# Mutations in a minibinder against a Streptomyces carboxymuconolactone decarboxylase family protein

The target was a carboxymuconolactone decarboxylase family protein from Streptomyces, possibly a single domain of it. Its binding site was largely helical, mixing nonpolar and charged side chains.

Target sequence: MSGNLSARTAAAVALLKESPETLDGFLKLSAIFESTTLDPHSRETVILTVAERSQCHLCVDMHEGKMAALGPAPDPERLAAVRAFTLRVLAASGAVSDEDLADFAKAGYTRRNALEVVLGVGTYTLSTFANRLTRAA

Starting binder sequence: SDDDEDDLERRIKSRVEEQLIFLLLQEIAAASKDKKKEKEIKELIKEFEERLKDFDQNQLKIIEAVIKRLFKNNGVDEELYEKVMKIVRKQLKQ

Here is the predicted structure of the unmutated complex.
């Protein structure tokens, strides 16, 4: 798969087709994010938080579908914590407080998970910015 | 080592195929809002069907759940919804 998207595939992802490198980067980053140590419910929560803040309704609907396929979250309070942390990362451009890090850790997330949240934020900000840019053009 | 590198590459390739399927579905839903894009929608569905052949049953169930939410919430007409869903359900062993 890597590097050789068909002409039909490139046309199908029109949002990013004008820069094959941008499309390739997004696909790889999202695949890497899906392979992180964050549990699947936490990963979808990070993505949904970014998509909701960006007002990408298609993204929200798609990832709510993926969340539904995961089934009920075993710990909704923990997911609230990763959502809150993700919002802090977005609002502070990554410069979250020591208290934010402590609250995240108290909910059972690791320092590694905090960096993985940053990866998810970057990955899905990339797709949102690319979408807004190409639609304005 | 080479073996570890190959295993990681295979996992990433599999995840990339999943992301492509989701992008195709998103594009179909977006394009469905424009009657002028009927030909583009037909091409997107053909690509979706071709790529779907290699997905396992767990992946197909996720894709089914995504179609239900994405298409219904974005006003995809019933005929298009059933056409795309039929493709997925043909590969699901129900």
């Amino acid at each position: 798969m890597s590097g050789n998207l068909s002409a039909r595939t490139a046309a199908a992802v029109a949002l990013l087709k004008e820069s094959p490198e941008t499309l390739d980067g997004f696909l790889k980053l999202s695949a890497i994010f899906e392979s992180t140590t964050l549990d699947p419910h936490s990963r979808e929560t990070v993505i949904l938080t970014v998509a909701e803040r960006s007002q990408c309704h298609l993204c929200v609907d798609m990832h709510e579908g993926k969340m539904a396929a995961l089934g009920p979250a075993p710990d909704p309070e923990r997911l609230a914590a990763v959502r809150a942390f993700t919002l802090r990362v977005l609002a502070a451009s990554g410069a979250v407080s020591d208290e934010d890090l402590a609250d995240f850790a108290k909910a059972g997330y690791t320092r590694r998970n905090a960096l993985e949240v940053v990866l998810g934020v970057g990955t899905y900000t990339l797709s949102t910015f690319a979408n807004r840019l190409t639609r304005a053009a | 080592s080479d073996d570890d590198e190959d295993d990681l590459e295979r996992r990433i390739k599999s995840r990339v195929e999943e992301q492509l399927i989701f992008l195709l579905l998103q594009e179909i839903a977006a394009a469905s809002k424009d009657k002028k894009k009927e030909k583009e929608i037909k091409e997107l569905i053909k690509e979706f069907e071709e790529r779907l052949k290699d997905f396992d049953q767990n992946q197909l169930k996720i894709i089914e759940a995504v179609i239900k939410r994405l298409f219904k919430n974005n006003g995809v007409d019933e005929e298009l919804y059933e056409k795309v869903m039929k493709i997925v359900r043909k590969q699901l062993k129900q």

All structures and binding outcomes here were computed, and none came from an assay. The 94-residue binder engaged the target mainly through its first and third helices. Mutations always refer to the binder. Each variant was built on and compared with the reference, the best design up to that point.

## 1. p.Glu17Ala/p.Arg51Ala

Binder Glu17 grazed target Met1, and Arg51 grazed target Met1 and Leu5. The predicted binding call was no change. Neither alanine kept a steady contact, suggesting that both positions were peripheral.

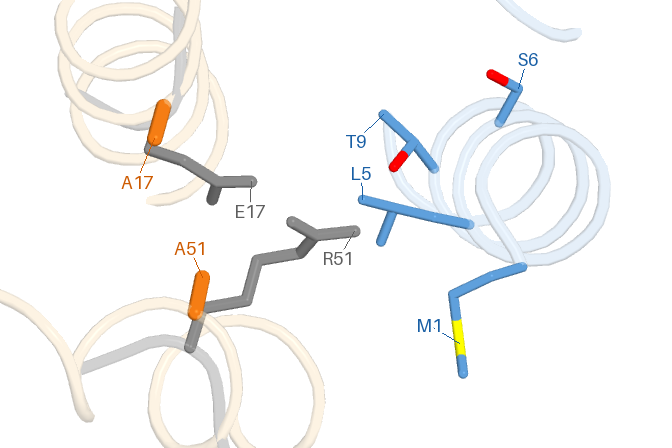
p.Glu17Ala/p.Arg51Ala with target Met1 and Leu5, showing old side chains in gray, new ones in orange and target residues in blue. Here and below, any dashes link polar atoms that lie close in one sampled model; the discussion ignores those that don't recur across predictions.

## 2. p.Leu20Arg/p.Phe22Asp

In the first helix, Leu20 rested on target Leu5 and Thr9, and Phe22 on target Met62 and Lys66. Binding was expected to increase, and both mutations entered the reference. Arg20 lay against target Leu27, while Asp22 kept the Met62 contact and formed a salt bridge with Lys66. That charge pairing plausibly helped, although neither mutation was tested alone.

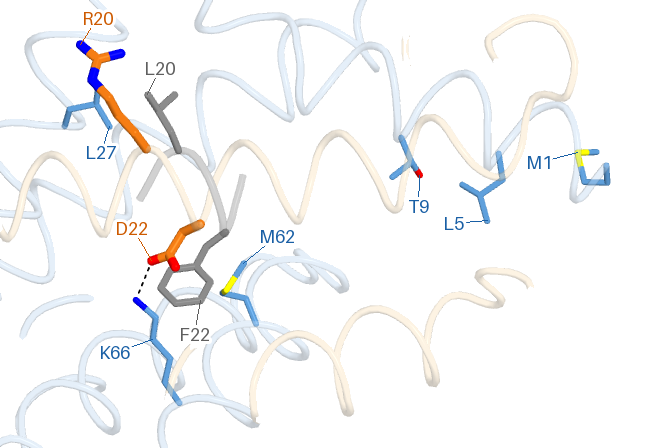
p.Leu20Arg/p.Phe22Asp with target Leu5, Thr9, Leu27, Met62 and Lys66.

## 3. p.Asp22Trp/p.Glu27Arg

Binder Asp22 and Glu27 formed salt bridges with target Lys66 and Lys17, respectively. The variant reduced predicted binding. Trp22 touched target Met62 and Lys66 without a compensating charge, and Arg27 brought a positive charge near target Lys17. Lost attraction and added repulsion probably contributed.

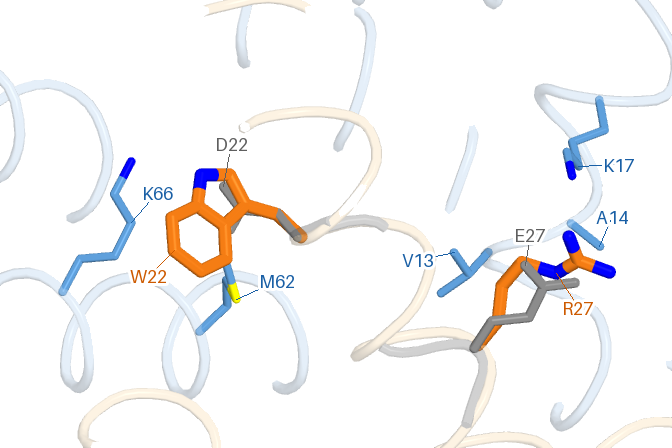
p.Asp22Trp/p.Glu27Arg with target Val13, Lys17, Met62 and Lys66.

## 4. p.Gln19Val/p.Leu23Tyr

Binder Gln19 contacted target Ser30, while binder Leu23 only brushed target Leu23, Phe26 and Leu27. In the modelled complex, the variant bound about as favorably as the reference. Val19 met target Leu27 and Ser30, and Tyr23 met Phe26, but this extra packing apparently brought no net benefit.

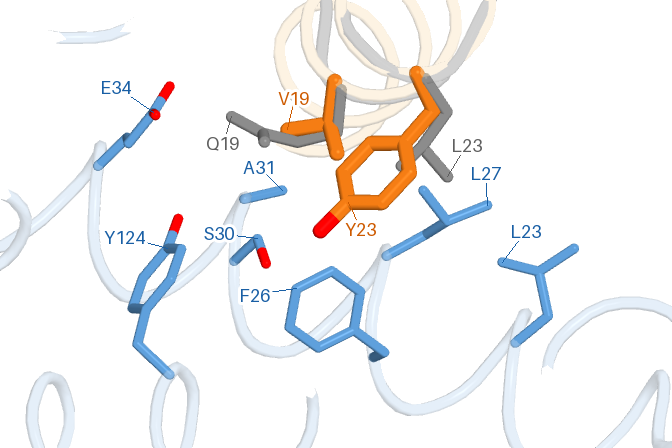
p.Gln19Val/p.Leu23Tyr with target Leu23, Phe26, Leu27 and Ser30.

## 5. p.Val16Lys/p.Gln26Lys/p.Glu27Lys/p.Arg69Glu

Binder Val16 touched target Leu27 and Ala31, and Gln26 touched target Met62. Glu27 paired with target Lys17, and third-helix Arg69 with target Glu64. The mutations greatly weakened predicted affinity, and no reliable pose emerged. Two salt bridges had been replaced by potential like-charge pairs, and lysines placed by nonpolar surfaces, but the cause could not be isolated.

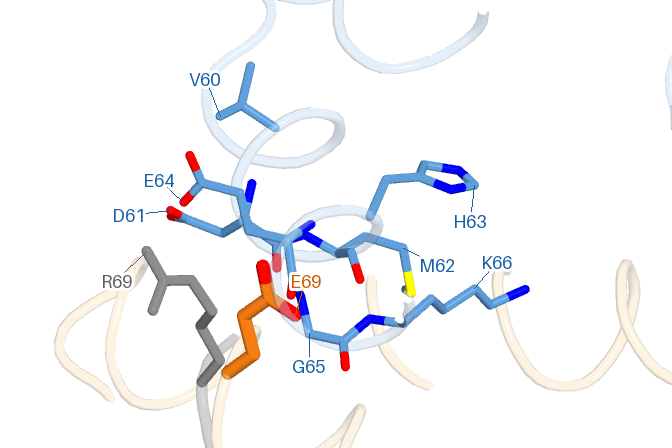
p.Arg69Glu, laid onto the reference pose, with target Asp61, Glu64 and Gly65.

## 6. p.Arg20Tyr/p.Ala30Val

Binder Arg20 lay against target Leu27, and Ala30 against target Ala10. The binder was predicted to bind much as before. Tyr20 only skimmed Leu27, and Val30 moved to target Thr9. The arginine's charge therefore seemed dispensable.

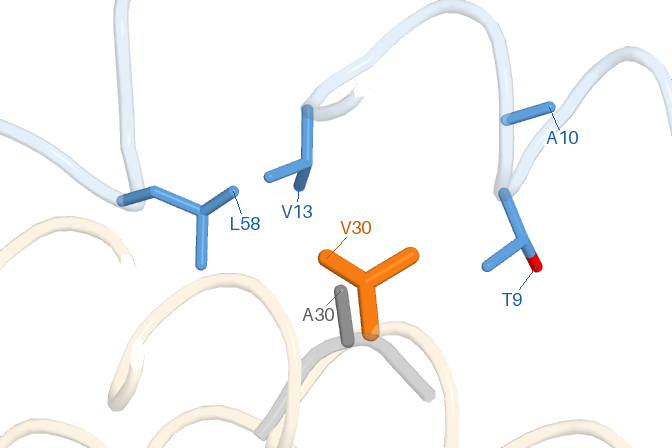
p.Ala30Val with target Thr9, Ala10 and Val13.

## 7. p.Gln19Leu/p.Leu70Lys

Binder Gln19 touched target Ser30, and third-helix Leu70 rested on target Leu58. The computed binding call was a loss. The pose shifted, Leu19 met target Leu27, and Lys70 found no steady partner. Losing a hydrophobic contact at position 70 was a plausible cause, though Leu19 may also have contributed.

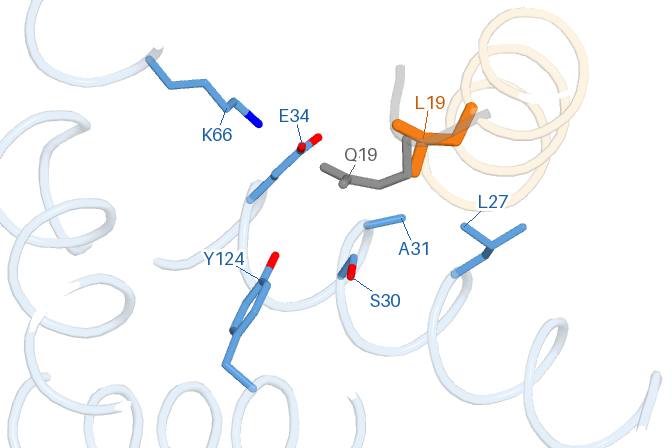
p.Gln19Leu with target Leu27, Ser30 and Tyr124.

## 8. p.Gln26Leu/p.Arg69Glu

Binder Gln26 contacted target Met62, while Arg69 touched target Gly65 and paired with Glu64. Binding was expected to stay level with the reference. Leu26 reached both Leu58 and Met62 on the target, whereas Glu69 sat near the like-charged Glu64. Better packing may have offset repulsion, or both effects may have been small.

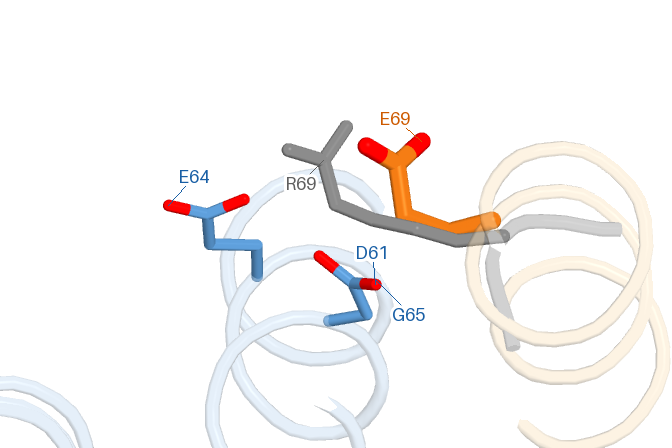
p.Arg69Glu with target Asp61, Glu64 and Gly65.

## 9. p.Leu23Gly/p.Lys33Arg

Binder Leu23 lightly touched target Leu23, Phe26 and Leu27, and Lys33 contacted target Ser6. The variant did essentially nothing to predicted binding. Gly23 grazed target Val13, and Arg33 grazed target Ala7 and Thr9. Position 23 apparently needed little bulk.

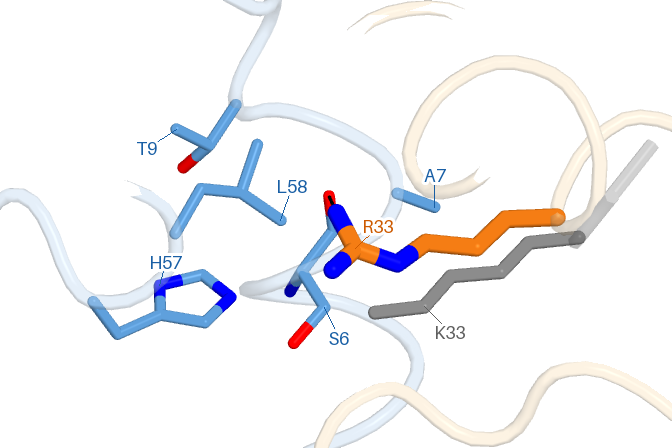
p.Lys33Arg with target Ser6, Ala7 and Thr9.

## 10. p.Gln19Lys/p.Gln26Met

These first-helix glutamines touched target Ser30 and Met62, respectively. The modelled variant bound more favorably and became the reference. Lys19 lay along target Phe26, Leu27 and Ser30, forming a salt bridge with Glu34 and a hydrogen bond with Tyr124, despite the nearby positive Lys66. Met26 settled on target Leu58 and Cys59. A long side chain with a polar tip at 19 and a flexible nonpolar one at 26 could each have helped.

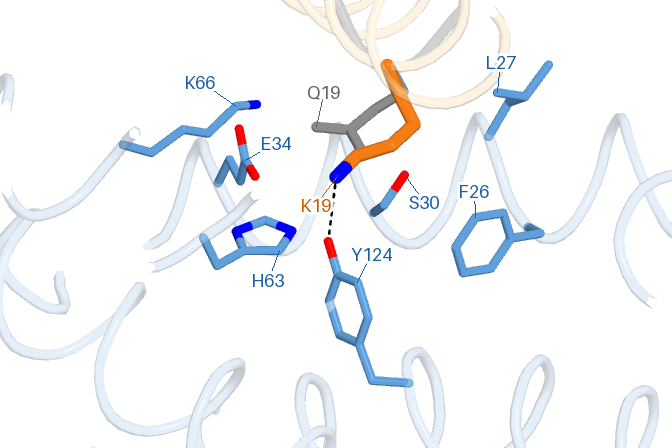
p.Gln19Lys with target Phe26, Leu27, Ser30, Glu34, Lys66 and Tyr124.

## 11. p.Val16Ile/p.Arg69Lys

Binder Val16 touched target Leu27 and Lys28, and Arg69 paired with target Glu64. These conservative mutations left predicted affinity about as it was. Ile16 additionally reached target Ala31. Lys69 lay on target Asp61, Glu64 and Gly65 without a salt bridge, suggesting that the bridge mattered little.

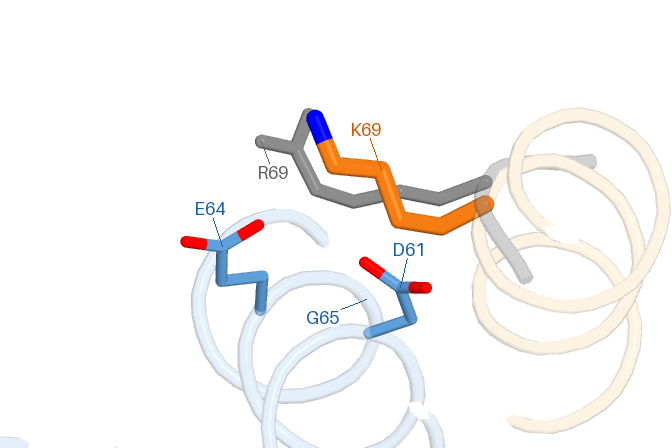
p.Arg69Lys with target Asp61, Glu64 and Gly65.

## 12. p.Glu18Ala/p.Lys19Leu

Binder Glu18 sat near the like-charged target Glu34, while Lys19 bonded to target Glu34 and Tyr124. The binder was predicted to bind less readily. Ala18 made no steady contact, and Leu19 touched target Leu27, Ser30 and Ala31. Losing the lysine's polar bonds and its contact with target Phe26 probably outweighed any relief from repulsion.

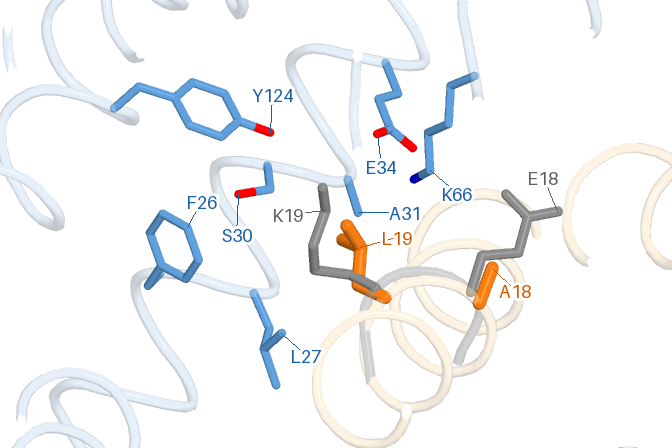
p.Glu18Ala/p.Lys19Leu with target Phe26, Leu27, Ser30, Ala31, Glu34 and Tyr124.

## 13. p.Arg20Tyr/p.Arg69Val

Binder Arg20 rested on target Leu27, and Arg69 paired with target Glu64. The predicted binding call was no change. Tyr20 kept the Leu27 contact, and Val69 touched target Asp61 and Gly65. Neither position appeared to require a positive charge.

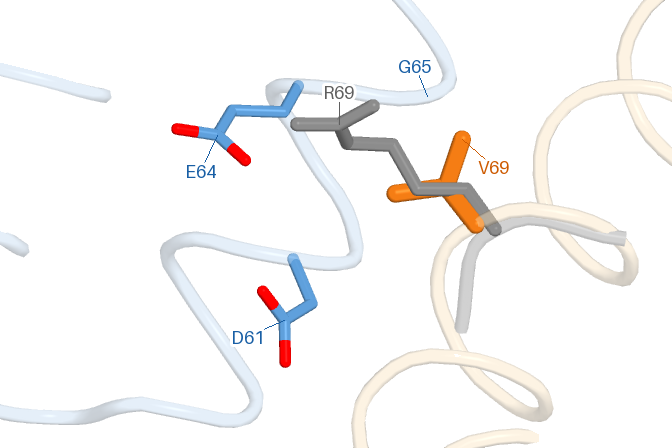
p.Arg69Val with target Asp61, Glu64 and Gly65.

## 14. p.Ile12Met/p.Val16Glu

Early in the first helix, Ile12 touched target Ile32, and Val16 touched target Leu27 and Lys28. Binding was expected to increase, and both mutations were carried forward. Met12 spanned target Ala31 and Ile32. Glu16 kept the valine's contacts, though near the like-charged target Asp24, and binder Lys19 now also rested on target Tyr124. Broader packing may have helped, as might an acid near Lys28, although no salt bridge formed there.

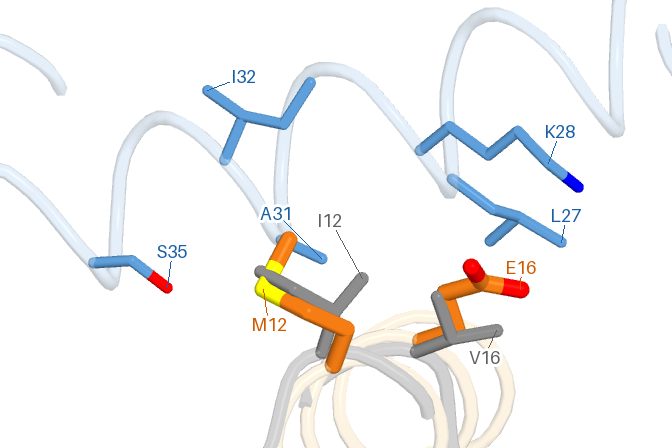
p.Ile12Met/p.Val16Glu with target Leu27, Lys28, Ala31 and Ile32.

## 15. p.Lys19Leu/p.Lys33Leu

Binder Lys19 lay along target Phe26, Leu27 and Ser30 and hydrogen-bonded to His63 and Tyr124, while Lys33 grazed target Ser6. The variant reduced predicted binding. Leu33 still grazed Ser6, but Leu19 lost Phe26 and both hydrogen bonds. Leucine at 19 had now accompanied losses with three different partner mutations, making it the likelier cause.

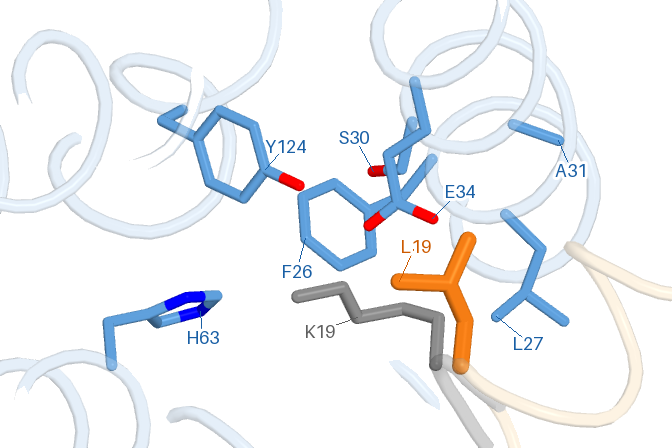
p.Lys19Leu with target Phe26, Leu27, Ser30, His63 and Tyr124.

## 16. p.Leu23Lys/p.Glu27Asp

Binder Leu23 touched target Val13 and Phe26, and Glu27 touched target Val13 and paired with Lys17. The modelled variant bound far less favorably and could not be placed with confidence. Because position 23 had tolerated tyrosine and glycine, a charge against this nonpolar surface seemed a likelier problem than size. A contribution from the shorter Asp27 could not be excluded.

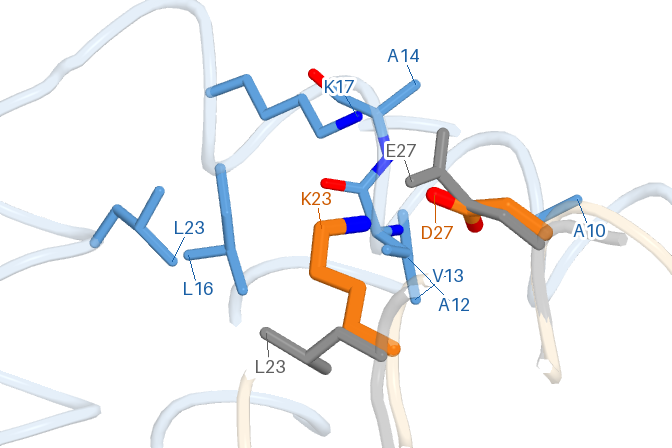
p.Leu23Lys/p.Glu27Asp, laid onto the reference pose, with target Val13, Leu16 and Lys17.

## 17. p.Lys19Gln/p.Glu27Ala/p.Arg69Val/p.Asn73Arg

Binder Lys19 hydrogen-bonded to target His63 and Tyr124, close to the positive Lys66. Glu27 paired with target Lys17, Arg69 with target Glu64, and Asn73 hydrogen-bonded to target Asp61. The mutations improved predicted affinity, and all four entered the reference.

Gln19 kept contact with target Phe26 and Leu27 and hydrogen-bonded to Ser30 and Tyr124, without a charge near Lys66. Ala27 brushed target Ala12, Val13 and Leu16, and Val69 rested on target Gly65. Arg73 formed salt bridges with both Asp61 and Glu64 of the target. These bridges and the relieved repulsion were plausible contributors, and the Lys17 bridge appeared dispensable.

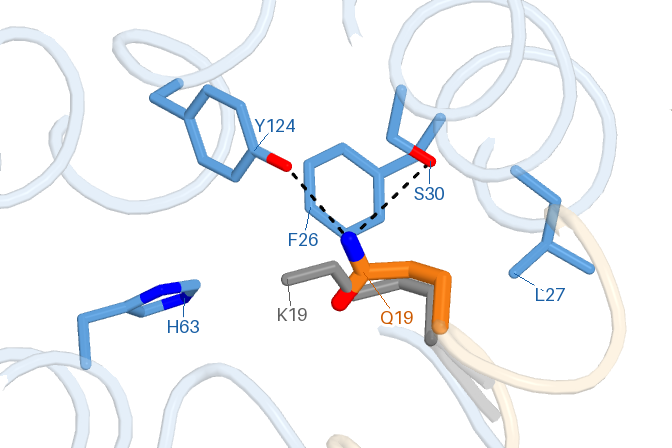
p.Lys19Gln with target Phe26, Leu27, Ser30, His63 and Tyr124.

## 18. p.Arg15Leu/p.Ala29Val

Binder Arg15 lay on target Ala31 and Glu34 and hydrogen-bonded to Ser35, while Ala29 skimmed target Leu58. The binder was predicted to bind as before. Leu15 kept Ala31 and Glu34 but lost Ser35, and Val29 met Leu58 more firmly. The changes may have been small or offsetting.

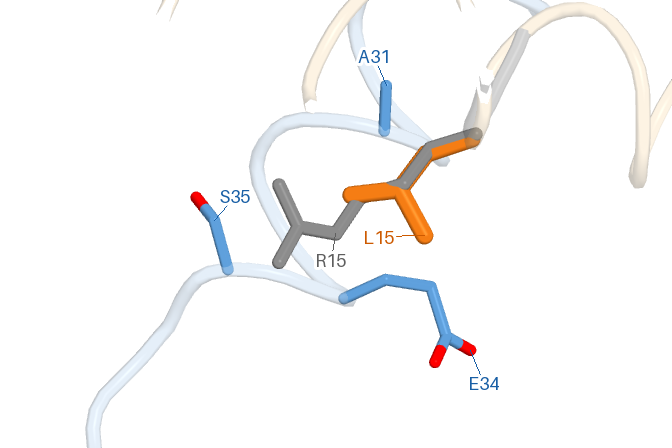
p.Arg15Leu with target Ala31, Glu34 and Ser35.

## 19. p.Leu25Ser/p.Glu40Lys

Binder Leu25 grazed target Met62, and second-helix Glu40 grazed target Val13. The computed binding call was a large loss. Ser25 still grazed Met62 and Lys40 rested on Val13, which did not explain the drop. However, binder Gln19 lost its contacts with target Phe26 and Leu27 and its hydrogen bond to Ser30, suggesting an indirect disturbance of the first helix.

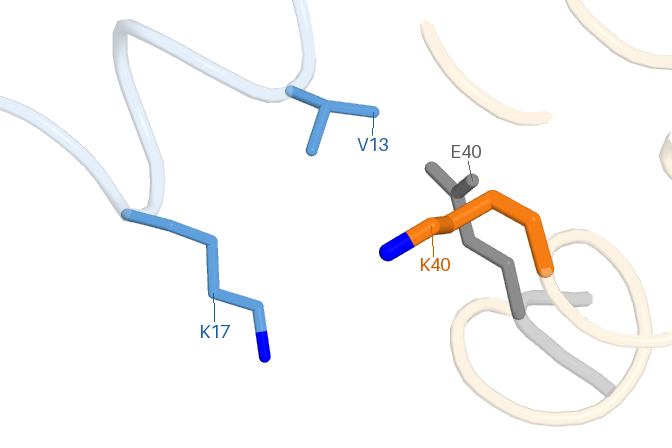
p.Glu40Lys with target Val13 and Lys17.

## Final design and target preferences

Variant 17 was the best design overall, with a confidently modelled interface and far better predicted binding than the start. Its net changes were p.Ile12Met/p.Val16Glu/p.Leu20Arg/p.Phe22Asp/p.Gln26Met/p.Glu27Ala/p.Arg69Val/p.Asn73Arg.

Final binder sequence: SDDDEDDLERRMKSREEEQRIDLLLMAIAAASKDKKKEKEIKELIKEFEERLKDFDQNQLKIIEAVIKVLFKRNGVDEELYEKVMKIVRKQLKQ

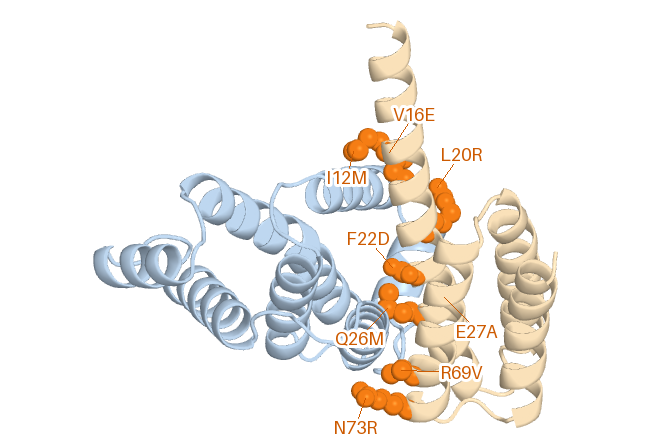
The final complex, with the target in pale blue, the binder in pale orange and side chains differing from the start as orange spheres.

Because mutations came in groups, individual preferences remained inferences. In the binder's first helix, the predictions favored methionine at 12 against target Ala31 and Ile32, and at 26 against target Leu58 and Met62. They favored glutamine or lysine at 19, long enough to lie along target Phe26 and Leu27 and hydrogen-bond to Tyr124, and an acid at 22 facing target Lys66. In the third helix, they favored arginine at 73 against target Asp61 and Glu64, with nonpolar Val66 and Leu70 retained by target Met62. Binder positions 16, 20 and 69 accepted varied chemistry, and 23 accepted uncharged residues of very different sizes.

The predictions argued against leucine at binder position 19, a positive charge at 27 near target Lys17, and lysine at 23, 26 or 70, which faced nonpolar surfaces. They also disfavored combining Ser25 with Lys40, even though both positions made little direct contact with the target.